# Mutating a nanobody against a DUF4189 protein

A lone aspartate sits among arginines at one end of this binding site. From there, a helix displays a glutamine and several hydrophobic side chains, with strand valines nearby. The target is a DUF4189 domain-containing protein from Calothrix rhizosoleniae, possibly just one domain of it.

Target sequence: MTLIKFKQLATAVALSIPFIVVGAETTLAGSANYGSIAYSRRTGGMGWSTNYATRKAAERRATRECERYSGSGDCKPVVWVRNACAALATASNRGYGWAWNTRRDRAVQRALVECSKRGRFCKVRRVICPR

Starting nanobody: QVQLQESGGGLVQAGGSLRLSCAASGSISKFLAMGWYRQAPGKQRELVAAIYTDDYIEYANSVKGRFTISRDNAANTVYLQMNSLKPEDTAVYYCNVIIEGPGGRYDSYWGQGTQVTVSS

A model of the two together, with the target as the first chain:
Amino acid sequence: MTLIKFKQLATAVALSIPFIVVGAETTLAGSANYGSIAYSRRTGGMGWSTNYATRKAAERRATRECERYSGSGDCKPVVWVRNACAALATASNRGYGWAWNTRRDRAVQRALVECSKRGRFCKVRRVICPR
Amino acid sequence: QVQLQESGGGLVQAGGSLRLSCAASGSISKFLAMGWYRQAPGKQRELVAAIYTDDYIEYANSVKGRFTISRDNAANTVYLQMNSLKPEDTAVYYCNVIIEGPGGRYDSYWGQGTQVTVSS
């Protein structure tokens, strides 16, 4: 009967503490500052995104949100921005204008002017300013 | 709910001056942008000058140093002083006003246009 040796074994296990650098990496790239706007010419549906780390992620999210409203399959990104403003304006005939600028007021103004070249009764659908 | 009244166009010799005015009626205390656009025959409408929030001002390169945009908030009026006019400045000039409303709504208003003709 040798139960006593059993106890000594359990006590000796500690010690080499692996130094874990546990995904404590500085995700400076995790600073989310991309955004996008997507639009459906077929339905007039739109979607948008902000606070994404990459252009592609922002565009995919905006497109997915647009399809949730439209269901059309023709949603596509029309503009993306990082540390700037983007605006989408749409006309009653589903023509559209978009712009980007570091200033919100210029982005809005340019989008409305571009929209007015493509249709009547232009209205701003979305302005995004990820920073 | 905003009406624009433009004035001050006309015929002028090259090197001369004109002053355009655009008076807005209605609630203008929330304007996002006020500005002037022009369109010559066979050309697209182009920005001439705009004044934005915080009095930030933009000019087309072709008019810098010759044209001055200003506004009178008490009169809800935007002006374009046009000096050293050239035949290339001949166009219909349009006032544009953008009003920011609640909930991020924006309304855009255009004037009827006023002709400016600069003779050689």

Nothing here is measured in a lab: the structures are predictions, and a model's scoring decides each outcome. Numbering is sequential along each chain rather than by an antibody scheme. Every mutation is in the binder, and each design is compared with the reference, the best design so far.

## L32M+T53D

What happens with L32M+T53D, in CDR1 and CDR2? The design is predicted to bind far worse. Binder L32 rests against target D105 and V108, while T53 hydrogen-bonds to R103 and D105. After mutation, the model cannot place the binder reliably. A carboxylate beside D105 may be repelled, but the two effects cannot be separated.

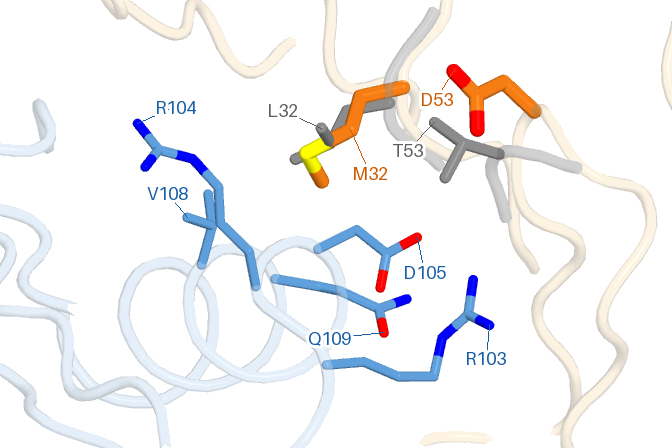
L32M+T53D near target R103, D105 and V108, with old side chains gray, new ones orange and target residues blue. Each close-up shows one of several predicted models, with close polar atoms joined by dashes; a bond that most other predictions lack is treated as absent in the text.

## Y106N

How does Y106N fare in CDR3? It is a large predicted loss. The tyrosine hydrogen-bonds to target R104 and covers V108, V124 and V127; with asparagine, no dependable pose emerges. A small amide can form hydrogen bonds, but probably cannot replace a ring spanning three valines.

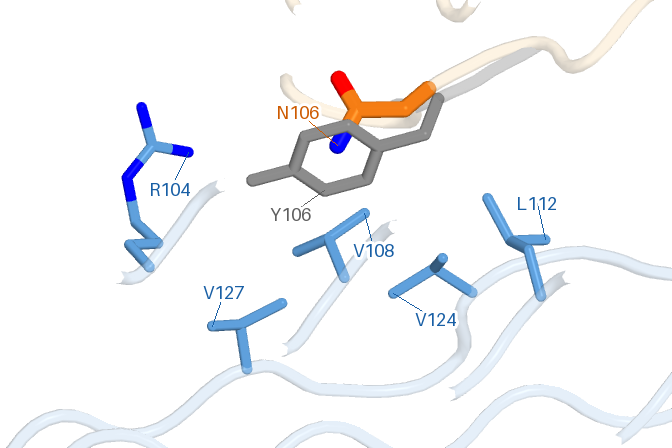
Y106N laid onto the earlier pose, with target R104, V108, V124 and V127.

## Y56A

Does Y56A in CDR2 matter? Predicted binding is about the same. The tyrosine lies against target R103 and R106 and hydrogen-bonds to the latter, whereas alanine only grazes them. Those contacts appear dispensable, and the reference stays.

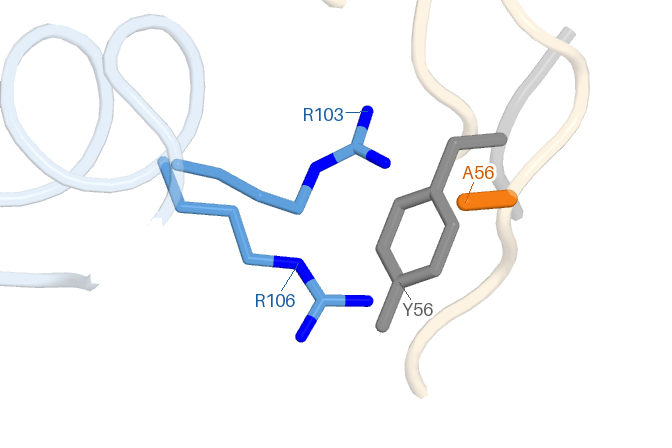
Y56A beside target R103 and R106.

## Y52W+I98T

What about Y52W+I98T, in CDR2 and CDR3? The pair is predicted to impair binding. Tryptophan keeps the tyrosine's contacts with target D105 and R106 but loses Q109. Threonine keeps Q109 but loses L112. Binder E100 also gives up its salt bridge to R104, and Y106 leaves V127. Either the larger ring or the added polarity could be responsible.

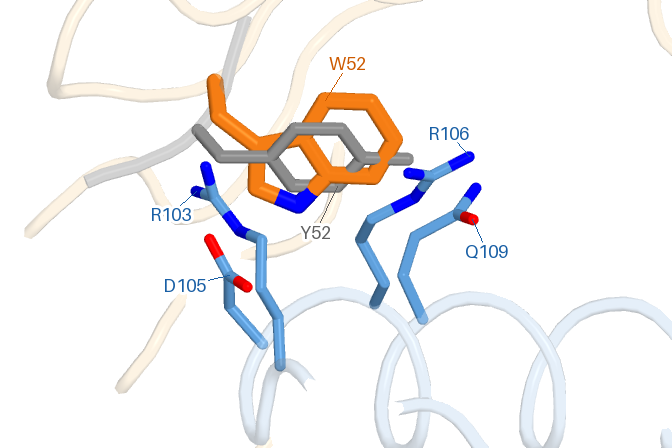
Y52W with target D105, R106 and Q109.

## I98V

Where does I98V take us? This design is predicted to bind better and becomes the reference. Valine, one carbon shorter, touches the same target residues as isoleucine, Q109 and L112. The contacts do not explain the gain, though a compact hydrophobic group may sit more easily against the helix.

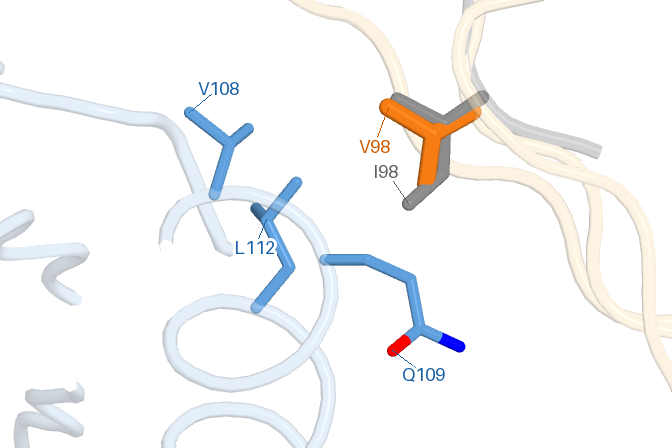
I98V near target Q109 and L112.

## L32V+E100V

How do the two valines of L32V+E100V compare? The design is inferior by the score. Binder V32 still reaches target D105 but no longer V108. In CDR3, V100 has no lasting partner where glutamate paired with R104. Hydrogen bonds from binder T53's backbone to D105 and from Y106 to R104 also disappear. Lost reach and lost charge are both plausible causes.

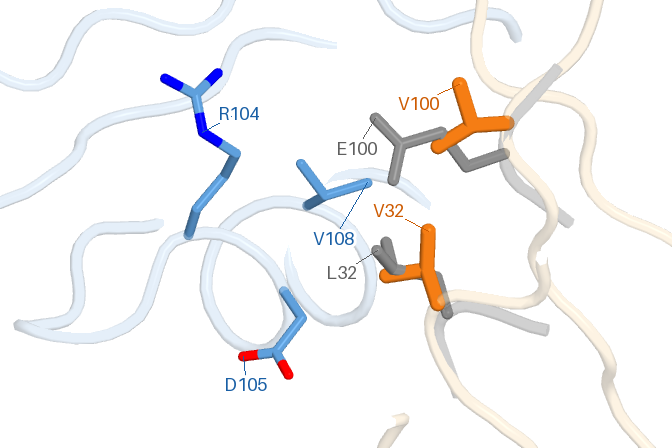
L32V+E100V with target R104, D105 and V108.

## S108G

What does S108G do in CDR3? It leaves predicted binding essentially unchanged. Serine leans on target L112, which glycine hardly reaches. That small contact seems to contribute little, and the reference keeps its serine.

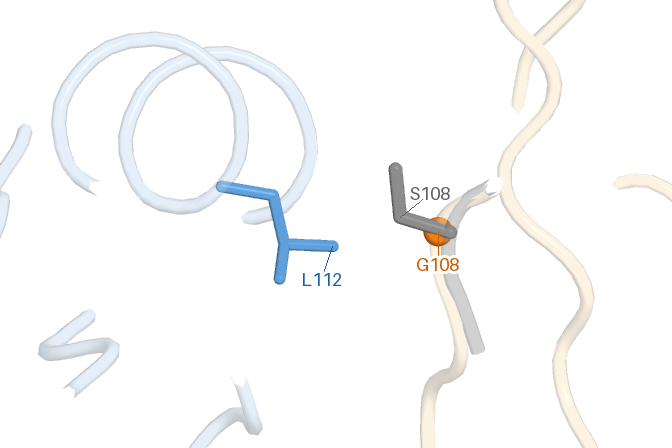
S108G next to target L112.

## D54Y

And D54Y, in CDR2? By the model, this design is less likely to bind. Aspartate forms a salt bridge with target R103, while tyrosine finds no stable contact. Rings can stack against arginines, but this position appears better served by an opposite charge.

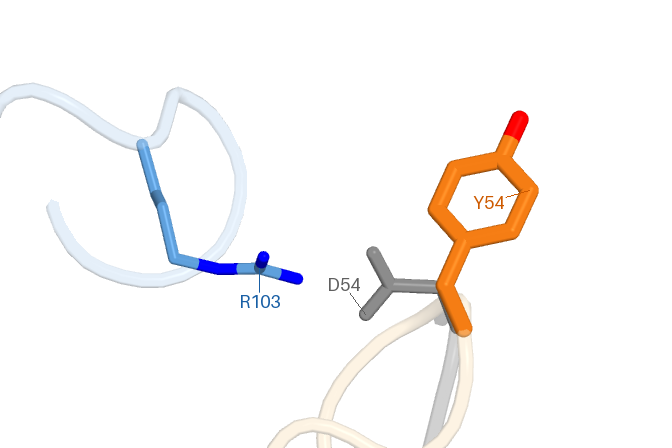
D54Y beside target R103.

## Y56R

What follows from Y56R? The design is predicted to bind far worse. Arginine brings positive charge close to target R103 and R106, where tyrosine used to pack. The pose shifts: binder E58 loses its salt bridge to R106, and V98 leaves Q109 and L112, while framework Q44 and L47 pick up K117 and V113, respectively. Since alanine is tolerated here, repulsion in this setting is a likelier cause than the missing ring.

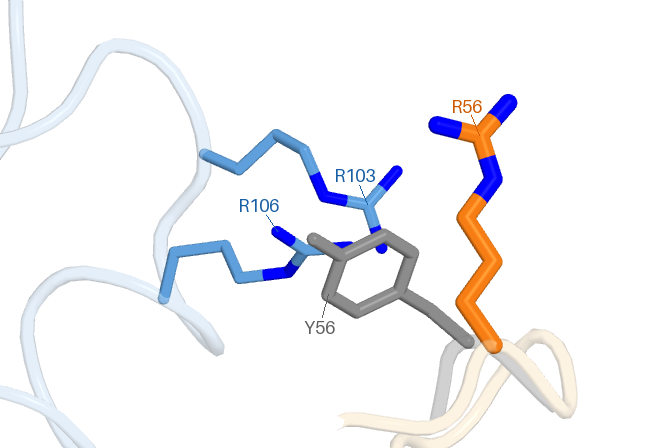
Y56R with target R103 and R106, the old binder laid onto the new pose.

## Y106E

How does the model treat Y106E? It predicts a large loss. The tyrosine's contacts with target R104 and the three valines give way to an uncertain pose. Glutamate could in principle pair with R104, but it is a poor cover for hydrophobic surface. Together with Y106N, this suggests that the ring's packing matters.

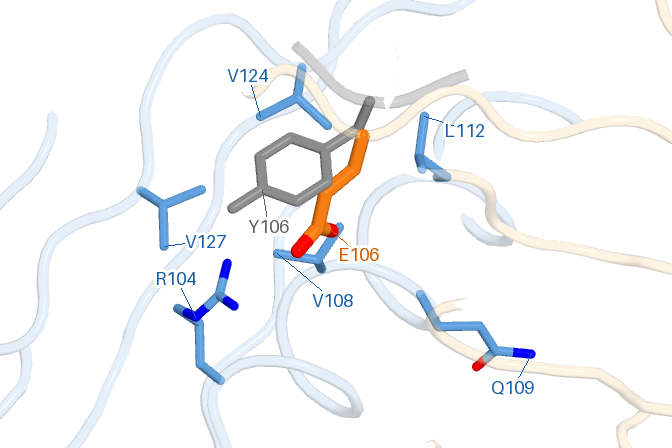
Y106E laid onto the earlier pose, with target R104, V108, V124 and V127.

## E100W

What is the effect of E100W? It is predicted to impair binding severely. The salt bridge to target R104 goes, and tryptophan settles on nothing in exchange. Like valine earlier, it cannot answer the arginine's charge, and its bulk may also disturb CDR3.

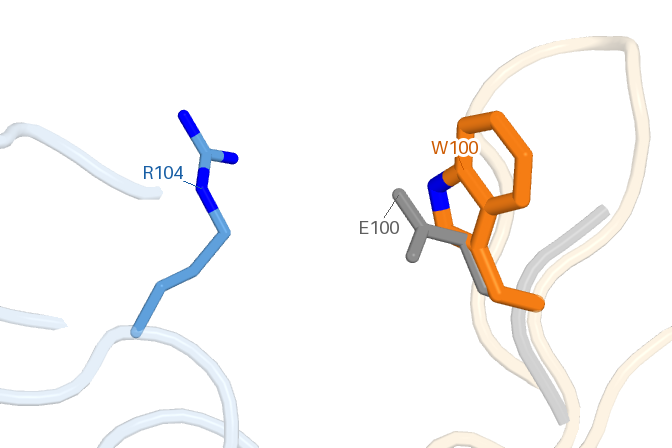
E100W near target R104.

## E58D+E100W

What if the mutations are E58D+E100W? The design is far inferior by the score. In CDR2, aspartate keeps both of E58's salt bridges, to target R106 and R110, while W100 again has no steady partner. Binder L32 loses V108, Y52 loses Q109, and T53 loses its backbone bond to D105. E100W alone suffices for a large predicted loss, so we learn little about E58D.

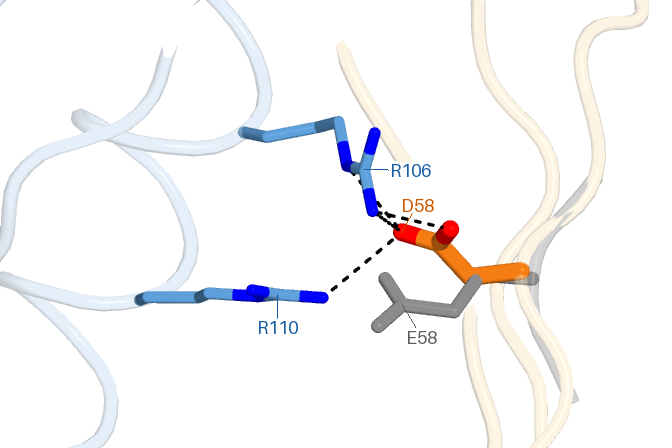
E58D with target R106 and R110.

## V98L

How about V98L? It is predicted to bind worse. Leucine retains target Q109 but trades L112 for V108. Binder L32 comes away from D105 and V108, and A33 from Q109, although E58 adds packing against R106. The longer side chain may displace CDR1, which fits valine also outscoring isoleucine.

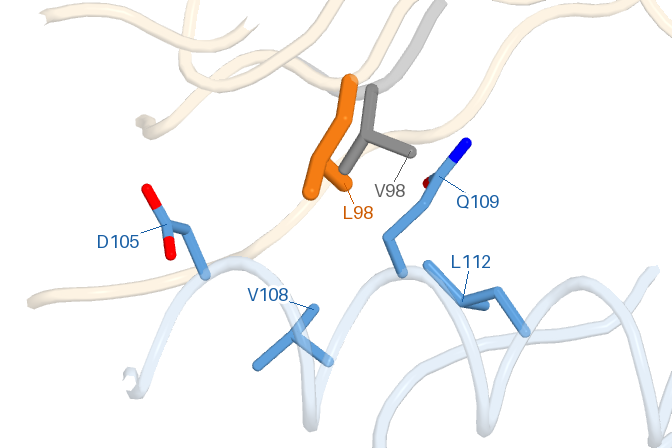
V98L among target V108, Q109 and L112.

## Y52S

What does Y52S bring? The design is much less likely to bind, by the model. Tyrosine stretches across target D105, R106 and Q109; with serine, the binder's placement is unreliable. Serine keeps a hydroxyl but lacks the broad face that probably supports CDR2 against the helix.

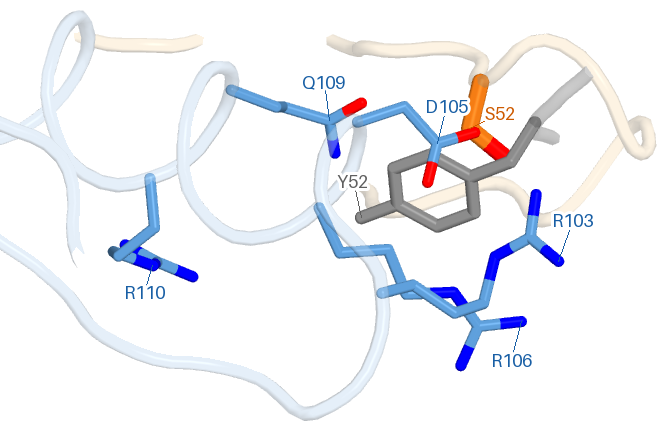
Y52S with target D105, R106 and Q109.

## A33L+Y56R

How does A33L+Y56R turn out? It is predicted to improve binding and becomes the reference, retaining V98. In CDR1, alanine touches only target Q109, whereas leucine also reaches V108. Binder R56 remains near the like charge of R103, but no longer R106. Framework Q44 gains packing and a hydrogen bond with K117, and R45 approaches the positive R120. Binder T53 loses its bonds to D105, and E58 its bridge to R106.

Y56R alone is a large predicted loss against the same reference, so A33L makes the difference when arginine is present. Its extra packing may support a shifted pose that tolerates the charge. A33L alone is untested.

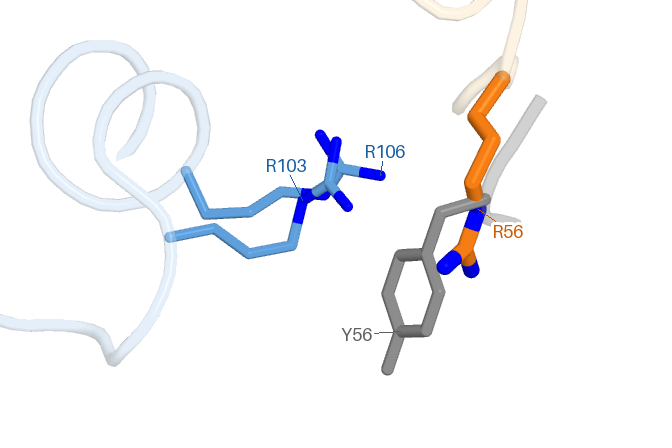
Y56R beside target R103 and R106.

## Y52L+E100W

What comes of Y52L+E100W? The pair is predicted to bind far worse, and the model finds no trustworthy pose. Leucine replaces the ring lying across target D105, R106 and Q109. Binder E100 already lacks a steady contact in this reference, so a broken salt bridge is not the explanation. Ring loss and tryptophan's bulk are both candidates.

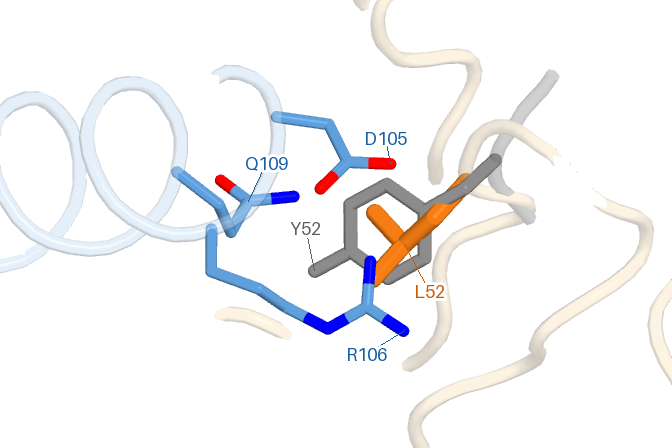
Y52L laid onto the earlier pose, with target D105, R106 and Q109.

## What this target wants from a binder

The best design carries A33L+Y56R+I98V. It is predicted to bind far better than the start, and the model is confident of its interface.

Final nanobody: QVQLQESGGGLVQAGGSLRLSCAASGSISKFLLMGWYRQAPGKQRELVAAIYTDDRIEYANSVKGRFTISRDNAANTVYLQMNSLKPEDTAVYYCNVVIEGPGGRYDSYWGQGTQVTVSS

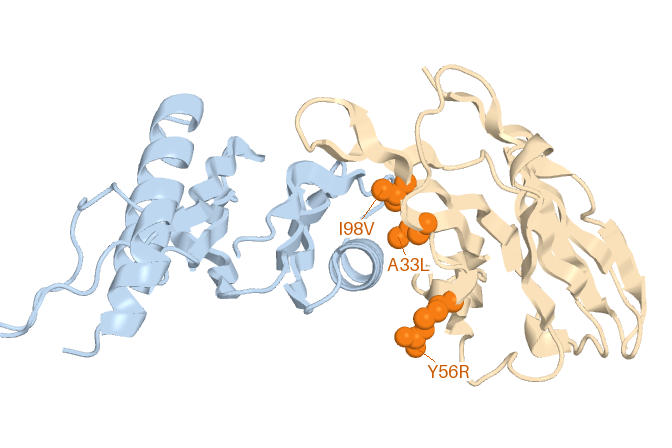
The whole final complex, with the target pale blue, the binder pale orange and side chains that differ from the start as orange spheres.

The predictions favor tyrosine at binder positions 52 and 106. In the final pose, Y52 covers target D105, R106 and Q109, while Y106 hydrogen-bonds to R104 and packs against V124 and V127. Small polar replacements at either position bring large predicted losses.

Around target V108, they favor hydrophobic side chains of matched size: leucine at binder 32 and 33, and valine at 98, which now touches V108 and V124. Framework residues extend the interface, with Y37 and L47 against target Q109 and V113, Q44 against K117, and W110 against F121, though none is tested by mutation.

Toward the arginines, the favored designs keep acids: binder D54 pairs with target R103, and E58 with R110. E100 is worth retaining even without its salt bridge, since every design replacing it scores worse. Binder positions 56 and 108 tolerate trimming in the earlier references. The predictions argue against tryptophan at 100, leucine at 98, tyrosine at 54, and arginine at 56 unless leucine accompanies it at 33.